# Designing a minibinder for a Bacillales (2Fe-2S) ferredoxin domain-containing protein

The target is a (2Fe-2S) ferredoxin domain-containing protein from Bacillales.

Target sequence: MDKHKAVPKVLTEEERQKKRALSKRLMSSMKQHVLVCNGGCCTIRGDSEAVLQSFKEAVELYDTENSIRVTATQCLSRCGDACSVVVYPEGAWYKHLKPEDIAAFVQEHLLKQNLKESHLSYLYEQGQFVSREAT

Starting binder sequence: QNEAETSVEPYRKGGAVWARMRFTLTTGKVVDIEAPVFDTSASVRALREASENLDYDEKLELRRRFLAAVLAVRAAQ

In silico complex, binder last:
């Protein structure tokens, strides 16, 4: 049985320049980077796959200016906070976000650049992370 | 210069509010989308399918106009 070997796509210099220009546009539009813990404990305790999917869908629908990038990470070592979600450059570490919370979180907090205080566990302030848990 | 046009026709189906939308993009391409406007997942799937053959700027234009149409239909309810 012959296997048809795909030829790697070789980009012209013009194509490479277009890709570089697009990357610069996407990076310059980005105002927030959302990191969603997808490590083992957040997958089990926090339904992190569904949270991640909810973020991707909400950002795709509501973030028409491409200001929010969402990335799945390995374990962030905050398993008691599952599902753990981190937003930079603010340095905001959120706890216990569930899939049903995400559409409102994107619309009311991320796009408006407001903290969701009820789910905030840590915030980077003046050179260090400060606990923001109310209780 | 192509003039951008939007046609939005809301209707009810199975107890949900839907919209039948036609967008003429500034490039001249015509994109048709039908989606349940209060269902984020289904709306995103419809948008993705309609966007498959669009370039980056066309996708951005469509996303903006699609959201505007969805929000307008929601507000009219």
């Amino acid at each position: 049985m012959d296997k048809h070997k795909a030829v790697p796509k070789v980009l012209t210099e013009e194509e490479r320049q277009k890709k570089r220009a697009l990357s610069k546009r996407l990076m310059s539009s980005m105002k927030q980077h959302v990191l969603v813990c997808n490590g083992g404990c957040c997958t089990i305790r926090g339904d992190s796959e569904a949270v991640l999917q909810s973020f991707k869908e909400a950002v795709e629908l509501y973030d028409t200016e491409n200001s929010i990038r969402v990335t799945a990470t390995q374990c962030l070592s905050r398993c008691g906070d599952a599902c753990s979600v981190v937003v930079y450059p603010e340095g905001a570490w959120y706890k216990h976000l569930k899939p049903e919370d995400i559409a409102a979180f994107v619309q009311e907090h991320l796009l408006k650049q407001n903290l969701k205080e009820s789910h905030l566990s840590y915030l980077y302030e003046q050179g260090q992370f400060v606990s923001r848990e109310a209780t | 210069q192509n003039e951008a046009e939007t046609s939005v026709e809301p209707y009810r189906k199975g107890g949900a509010v839907w919209a039948r939308m036609r967008f003429t993009l500034t490039t001249g391409k015509v994109v048709d989308i039908e989606a349940p406007v209060f269902d984020t997942s289904a709306s995103v799937r419809a948008l993705r399918e309609a966007s498959e053959n669009l370039d980056y700027d066309e996708k951005l234009e469509l996303r903006r106009r699609f959201l505007a149409a969805v929000l307008a239909v929601r507000a009219a309810q």

All structures and binding effects described here are predicted by computer, not measured in a laboratory.

## Valine 44 to tyrosine, arginine 48 to tyrosine, tyrosine 56 to methionine

Q: With the starting binder as the reference, how do these three swaps in its helices fare?

A: They are predicted to be very damaging, leaving no reliable bound arrangement. In the reference, Val44 rests against the target's Glu57, Glu60 and Leu61, while Arg48 forms a salt bridge with Glu60. Tyr56, on the second helix, lies against the target's Leu22, Arg25 and Leu26 and hydrogen-bonds to Asn66. Losing a charge pair and a well-placed ring could both matter.

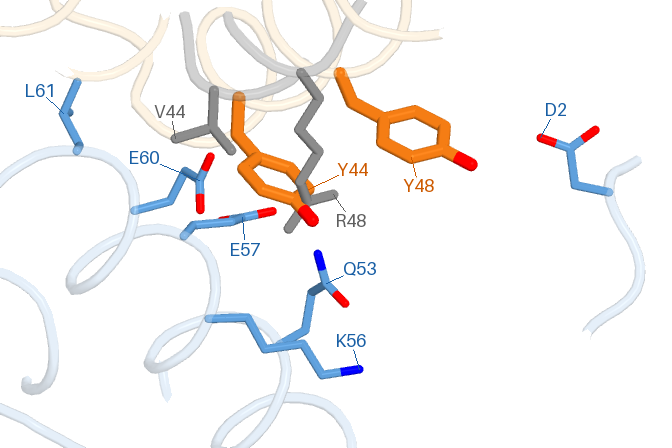
Valine 44 and arginine 48 to tyrosine near the target's Glu57, Glu60 and Leu61, with old side chains gray, new ones orange and target residues blue. Throughout, dashed lines are the polar contacts of just the one model drawn; a bond that most other predictions lack is treated as absent in the text.

## Threonine 40 to leucine, tyrosine 56 to leucine, leucine 67 to isoleucine

Q: What happens with aliphatic side chains at these three helical positions?

A: The design is predicted to bind far more weakly, and its placement is uncertain. The original Thr40 touches the target's Leu61, and Leu67 nestles against Leu61, Tyr62 and Thr64. Isoleucine's branching may fit there less well, and leucine at 56 cannot supply tyrosine's hydrogen bond.

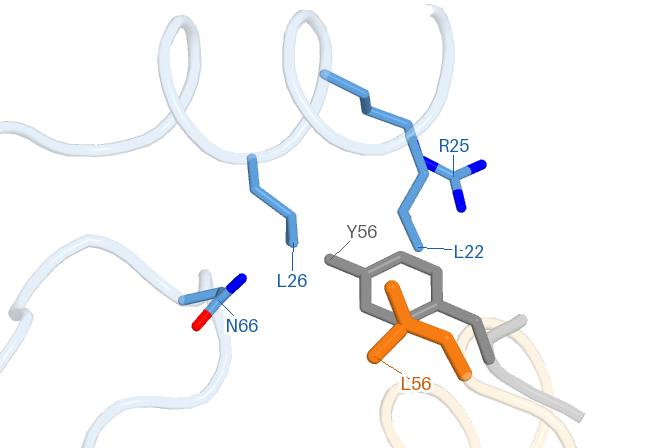
Tyrosine 56 to leucine, with the target's Leu22, Arg25, Leu26 and Asn66.

## Alanine 4 to proline, threonine 27 to serine, arginine 63 to lysine

Q: How do two loop swaps and one in the second helix affect the binder?

A: Together they are predicted to boost binding, so this design becomes the reference. Neither loop position has a lasting target contact. Like arginine, Lys63 hydrogen-bonds to the target's Asn66 and the backbone of Glu60 and Asp63, and touches Thr64. It gives up a backbone bond to Val59 but now leans on Glu60. Lysine may fit this helix end more comfortably, though its contribution is not isolated.

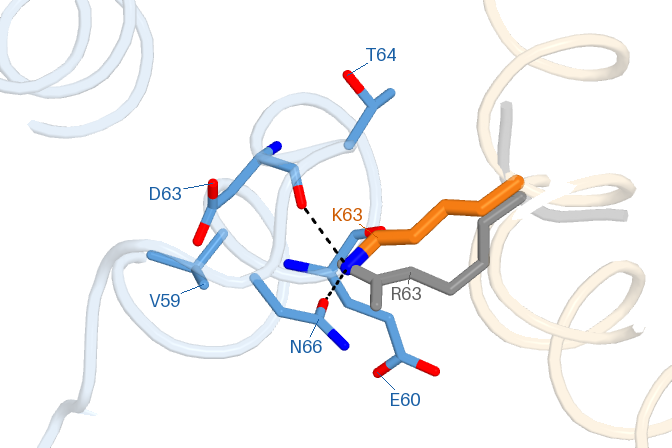
Arginine 63 to lysine, with the target's Val59, Glu60, Asp63, Thr64 and Asn66.

## Leucine 47 to phenylalanine, leucine 60 to glycine

Q: What follows from enlarging a side chain in one helix and removing one in the other?

A: Predicted binding is greatly diminished. Position 47 only grazes the target's Glu60 either way, while Gly60 loses leucine's light touch on Thr64 and Asn66. The binder also loses Lys63's bond to Asn66 and Arg64's salt bridge to Glu65. Glycine may loosen the helix that carries both.

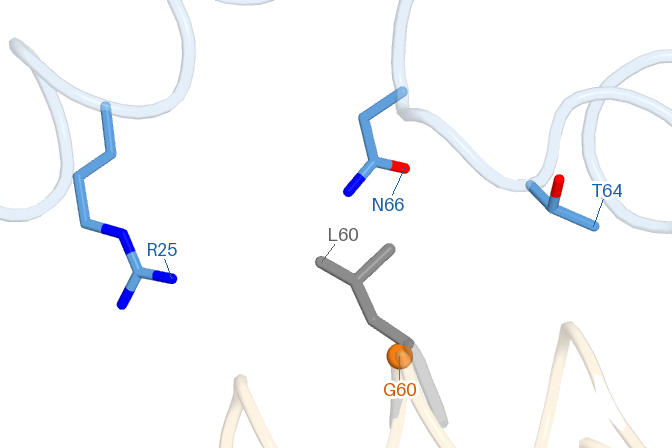
Leucine 60 to glycine, with the target's Arg25, Thr64 and Asn66.

## Leucine 60 to tyrosine, lysine 63 to arginine

Q: How does a ring at 60 combine with the original arginine at 63?

A: The pair is predicted to be highly damaging. Both new residues hydrogen-bond to the backbone of the target's Thr64, and the binder's Thr40 shifts from Leu61 to Tyr62, gaining a hydrogen bond. However, Tyr56 comes away from the target's Leu22 and Arg25. The added bonds apparently cannot make up for the disturbed packing.

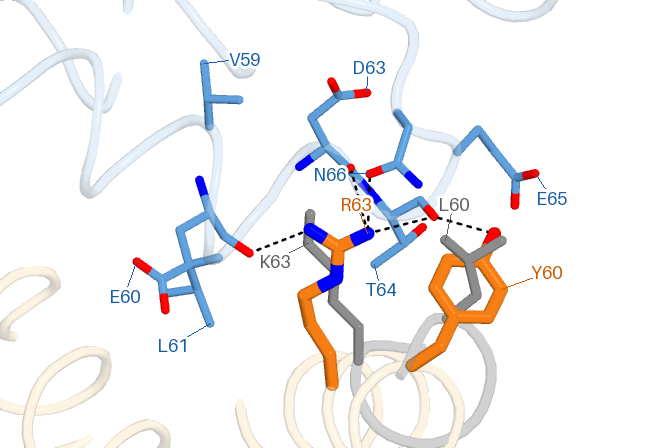
Leucine 60 to tyrosine and lysine 63 to arginine, with the target's Glu60, Asp63, Thr64 and Asn66.

## Serine 43 to leucine, alanine 68 to glutamate

Q: What comes of one hydrophobic and one acidic swap, in separate helices?

A: This design is predicted to bind more tightly and takes over as the reference. Ser43 has no stable target contact, whereas Leu43 settles against the target's Leu61, which the binder's Val44 stops touching. Position 68 stays off the target. Pairing two leucines plausibly buries more nonpolar surface, although Glu68 could help indirectly.

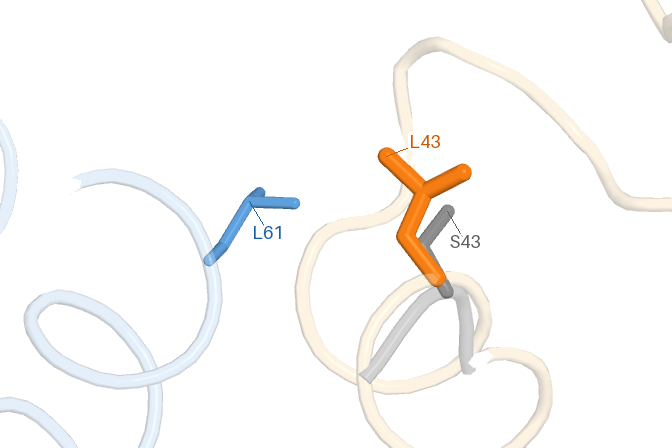
Serine 43 to leucine, beside the target's Leu61.

## Aspartate 57 to methionine, leucine 67 to valine

Q: How does the second helix respond to these two swaps?

A: They are predicted to diminish binding sharply, and no dependable complex emerges. Methionine cannot reproduce Asp57's salt bridge with the target's Arg25. Valine may be too short to cover Leu61, Tyr62 and Thr64 as Leu67 does.

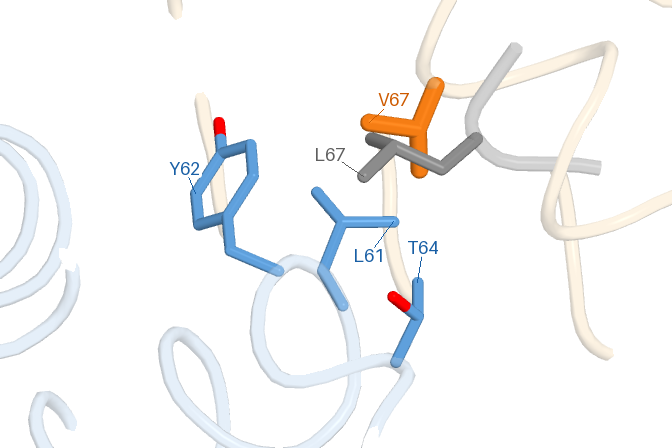
Leucine 67 to valine, with the target's Leu61, Tyr62 and Thr64.

## Threonine 40 to isoleucine, leucine 43 to glutamine, asparagine 53 to glycine

Q: What do two swaps in the first helix and one in a loop achieve?

A: Much weaker binding is predicted. Ile40 sits against the target's Leu61 and Tyr62, which threonine only brushes. Gln43 still meets Leu61, but with a polar side chain, and position 53 stays clear. The binder loses Arg64's salt bridge to Glu65 and Arg74's hydrogen bond to Tyr62. A poorer match for Leu61 or a floppier loop could be responsible.

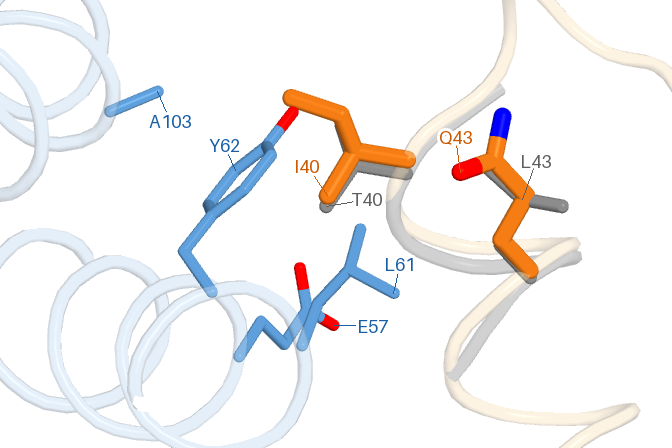
Threonine 40 to isoleucine and leucine 43 to glutamine, with the target's Glu57, Leu61 and Tyr62.

## Threonine 40 to histidine, valine 44 to histidine

Q: How do histidines one turn apart on the first helix perform?

A: They are predicted to be severely damaging, with no convincing docked position. In the reference, Thr40 skims the target's Glu57, Leu61 and Tyr62, and Val44 presses on Glu57 and Glu60. Two polar rings may fit poorly where these helices meet.

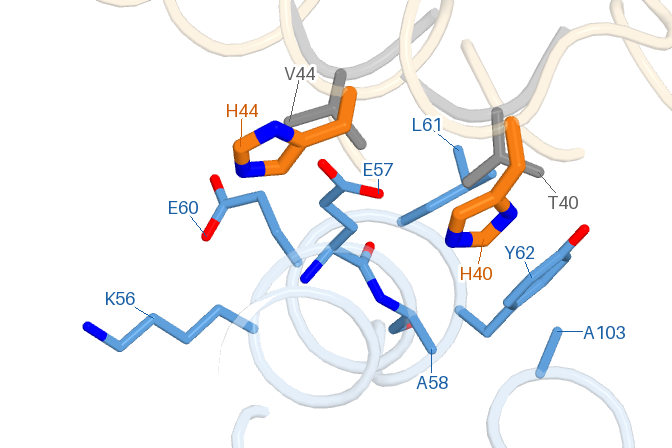
Threonine 40 and valine 44 to histidine, with the target's Glu57, Glu60, Leu61 and Tyr62.

## Leucine 47 to methionine, leucine 67 to phenylalanine

Q: Are these two helical leucines interchangeable with other hydrophobic residues?

A: This design is predicted to bind much more weakly. Met47 remains marginal at the target's Glu60, and Phe67 keeps Leu61 but loses Tyr62 and Thr64. The binder's Leu43 and Phe66 also part from Leu61, and Arg48 no longer lies against Glu60. The ring may wedge the surfaces apart.

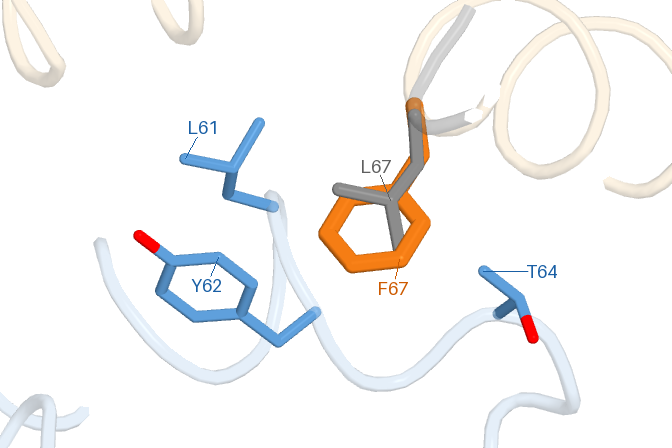
Leucine 67 to phenylalanine, with the target's Leu61, Tyr62 and Thr64.

## Threonine 40 to lysine, valine 44 to tyrosine

Q: What about a positive charge and an aromatic ring on the first helix?

A: The swaps are predicted to diminish binding greatly, leaving the binder's position unresolved. Lysine might complement the target's Glu57, but it replaces a threonine that also borders nonpolar Leu61. Tyrosine, like histidine, may be too bulky for Val44's place against Glu57 and Glu60.

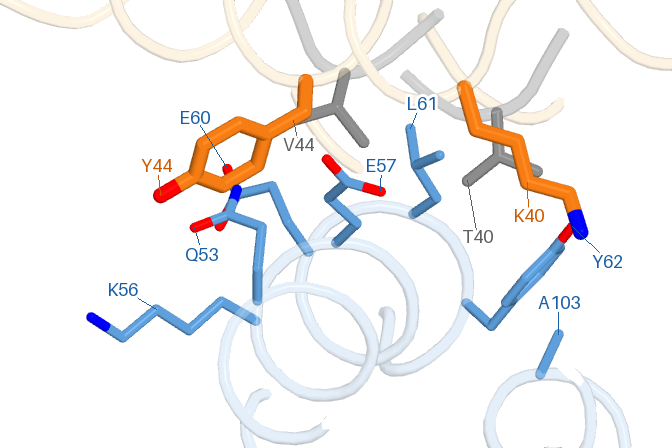
Threonine 40 to lysine and valine 44 to tyrosine, with the target's Glu57, Glu60, Leu61 and Tyr62.

## Threonine 40 to glutamate, arginine 64 to threonine

Q: What is the effect of making both helices more negative?

A: The change is predicted to be very damaging, and no trustworthy binding mode appears. Glu40 would bring a like charge toward the target's Glu57. Threonine at 64 cannot form arginine's salt bridge with the target's Glu65. Both swaps seem ill-suited to this acidic stretch.

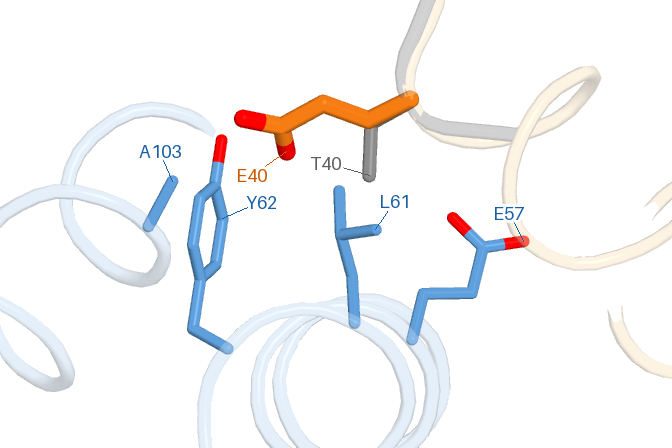
Threonine 40 to glutamate, laid onto the reference pose, with the target's Glu57, Leu61 and Tyr62.

## Alanine 35 to valine, arginine 45 to lysine, arginine 64 to lysine

Q: How do conservative swaps in a strand and both helices turn out?

A: The design is predicted to bind more weakly. Positions 35 and 45 have no persistent target contact, and Lys64 preserves arginine's contacts with the target's Thr64 and Glu65. The binder's Leu60 even gains packing on Asn66, and Lys63 a backbone bond to Val59. These contacts do not explain the decline.

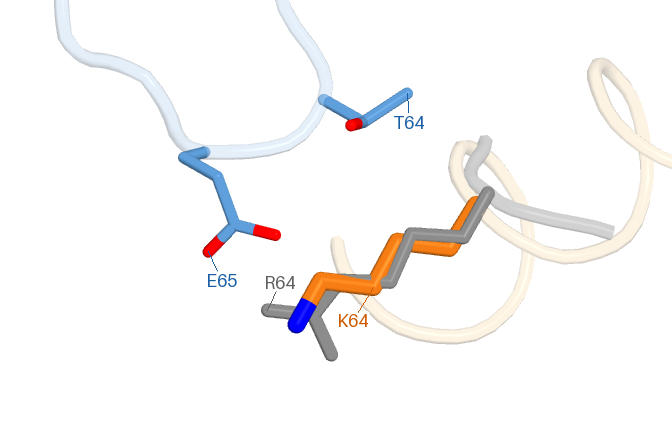
Arginine 64 to lysine, with the target's Thr64 and Glu65.

## Asparagine 2 to leucine, threonine 40 to isoleucine

Q: What happens with hydrophobic swaps near the N-terminus and in the first helix?

A: They are predicted to be advantageous, making this the new reference. Position 2 stays off the target, while Ile40 turns threonine's glancing contacts with the target's Glu57, Leu61 and Tyr62 into real packing. Isoleucine keeps threonine's branching and adds nonpolar surface, a likely though unisolated source of the gain. The earlier decline with Ile40 therefore probably involved Gln43 or Gly53.

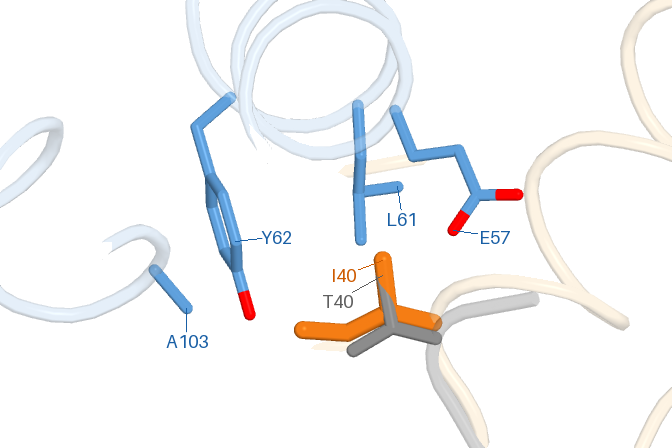
Threonine 40 to isoleucine, with the target's Glu57, Leu61 and Tyr62.

## Leucine 43 to valine, aspartate 57 to asparagine, arginine 74 to isoleucine

Q: How does the binder fare with one shorter side chain and two charges removed?

A: Far weaker binding is predicted, without a credible bound structure. Valine has less reach toward the target's Leu61. Asparagine lacks the charge for a salt bridge with Arg25, and isoleucine cannot replace Arg74's hydrogen bond to Tyr62. Any of these could contribute.

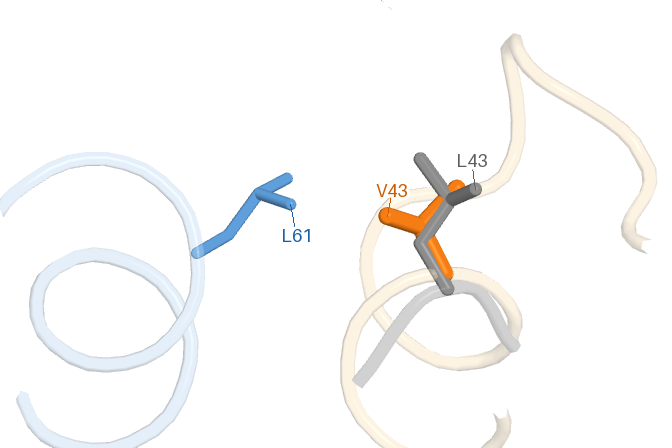
Leucine 43 to valine, laid onto the reference pose, beside the target's Leu61.

## Serine 41 to aspartate, aspartate 57 to serine

Q: What if the two helices trade a serine and an aspartate?

A: The exchange is predicted to be strongly damaging. Ser41 hydrogen-bonds to the target's Glu57, whereas Asp41 puts a like charge against it. Ser57 loses the salt bridge to Arg25, and neighboring Tyr56 lifts off the target's Leu22, Arg25 and Leu26. The bridge may help hold that ring in place.

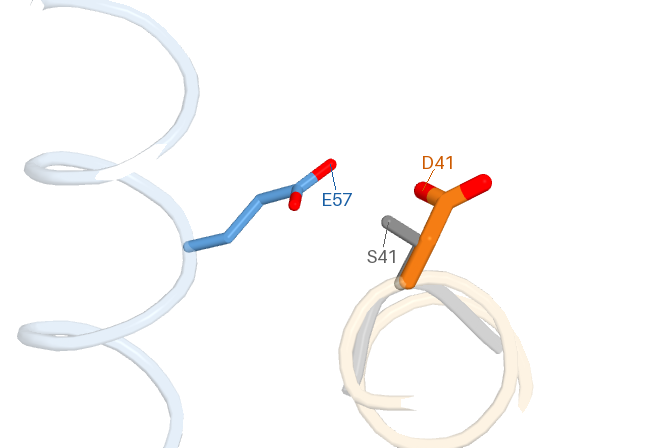
Serine 41 to aspartate, beside the target's Glu57.

## Phenylalanine 66 to methionine, arginine 74 to methionine

Q: How do two methionines serve the second helix?

A: They are predicted to diminish binding substantially. Met66 only grazes the target's Leu61, where phenylalanine sits firmly, and Met74 loses arginine's hydrogen bond to Tyr62. Flexible methionine seems to replace neither a broad ring nor a polar tip.

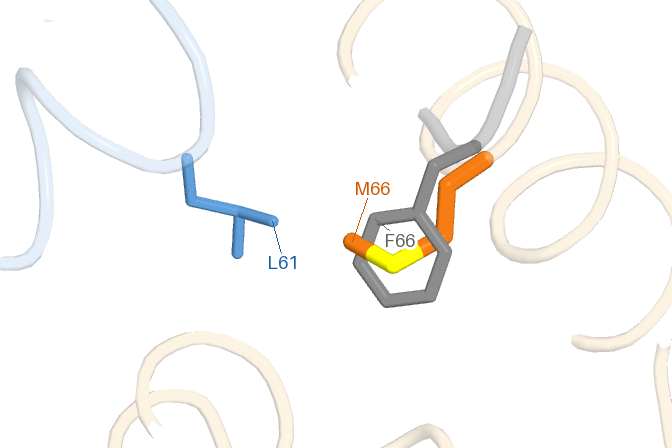
Phenylalanine 66 to methionine, beside the target's Leu61.

## Isoleucine 40 to tryptophan, tyrosine 56 to lysine, lysine 63 to leucine

Q: What results from these three swaps across both helices?

A: The design is predicted to bind far more weakly, with no well-defined placement. Tryptophan may crowd Ile40's site, and Lys56 would put a positive charge near the target's Arg25. Leucine's side chain cannot make Lys63's hydrogen bonds to Asn66 and the target backbone.

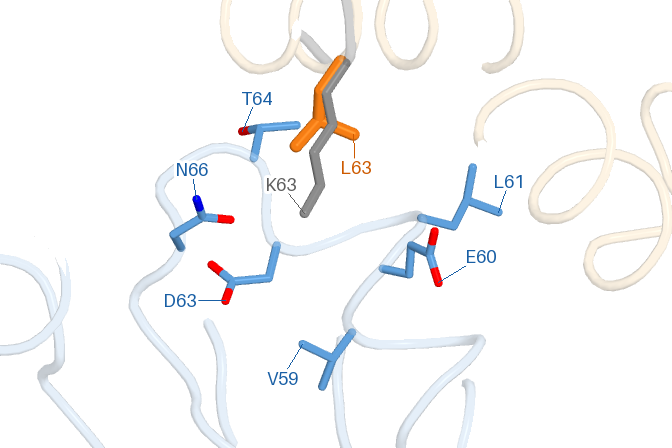
Lysine 63 to leucine, laid onto the reference pose, with the target's Glu60, Asp63, Thr64 and Asn66.

## The best design

Sequence of the best design: QLEPETSVEPYRKGGAVWARMRFTLTSGKVVDIEAPVFDISALVRALREASENLDYDEKLELKRRFLEAVLAVRAAQ

It carries Leu2, Pro4, Ser27, Ile40, Leu43, Lys63 and Glu68. It is predicted to bind much more tightly than the starting binder, with a confidently modelled interface.

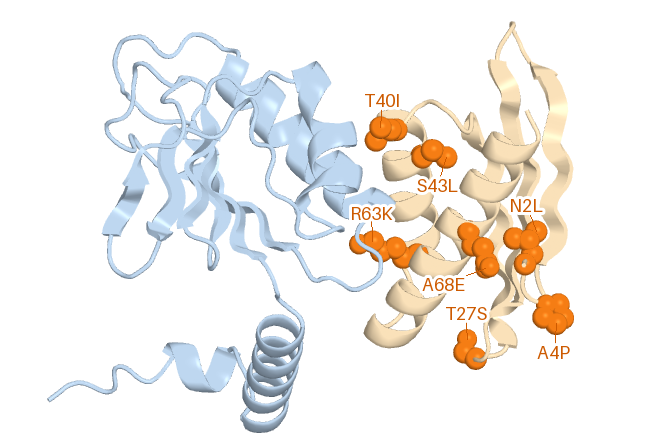
The whole final complex, with the target pale blue, the binder pale orange and side chains that differ from the start as orange spheres.

## What this target wants from a binder

The predictions favor a closely fitted hydrophobic cluster around the target's Leu61, made of the binder's Ile40, Leu43, Phe66 and Leu67, with compact Val44 alongside.

Around that cluster, they favor matched polar partners: Ser41 for the target's Glu57, Arg48 for Glu60, Arg74 for Tyr62, and Lys63 for Asn66 and the backbone of Glu60 and Asp63. Arg64 rests on the target's Thr64, though its salt bridge is absent from the final model. On the target's other contacted helix, they favor aromatic Tyr56 against Leu22, Arg25 and Leu26, with acidic Asp57 pairing with Arg25.

Because swaps came in groups, the warnings apply to patterns more than to single residues. The predictions disfavor rings at 40 or 44, acids facing the target's Glu57, glycine or tyrosine at 60, reshaping Leu67, and giving up Tyr56 or the charge at 57.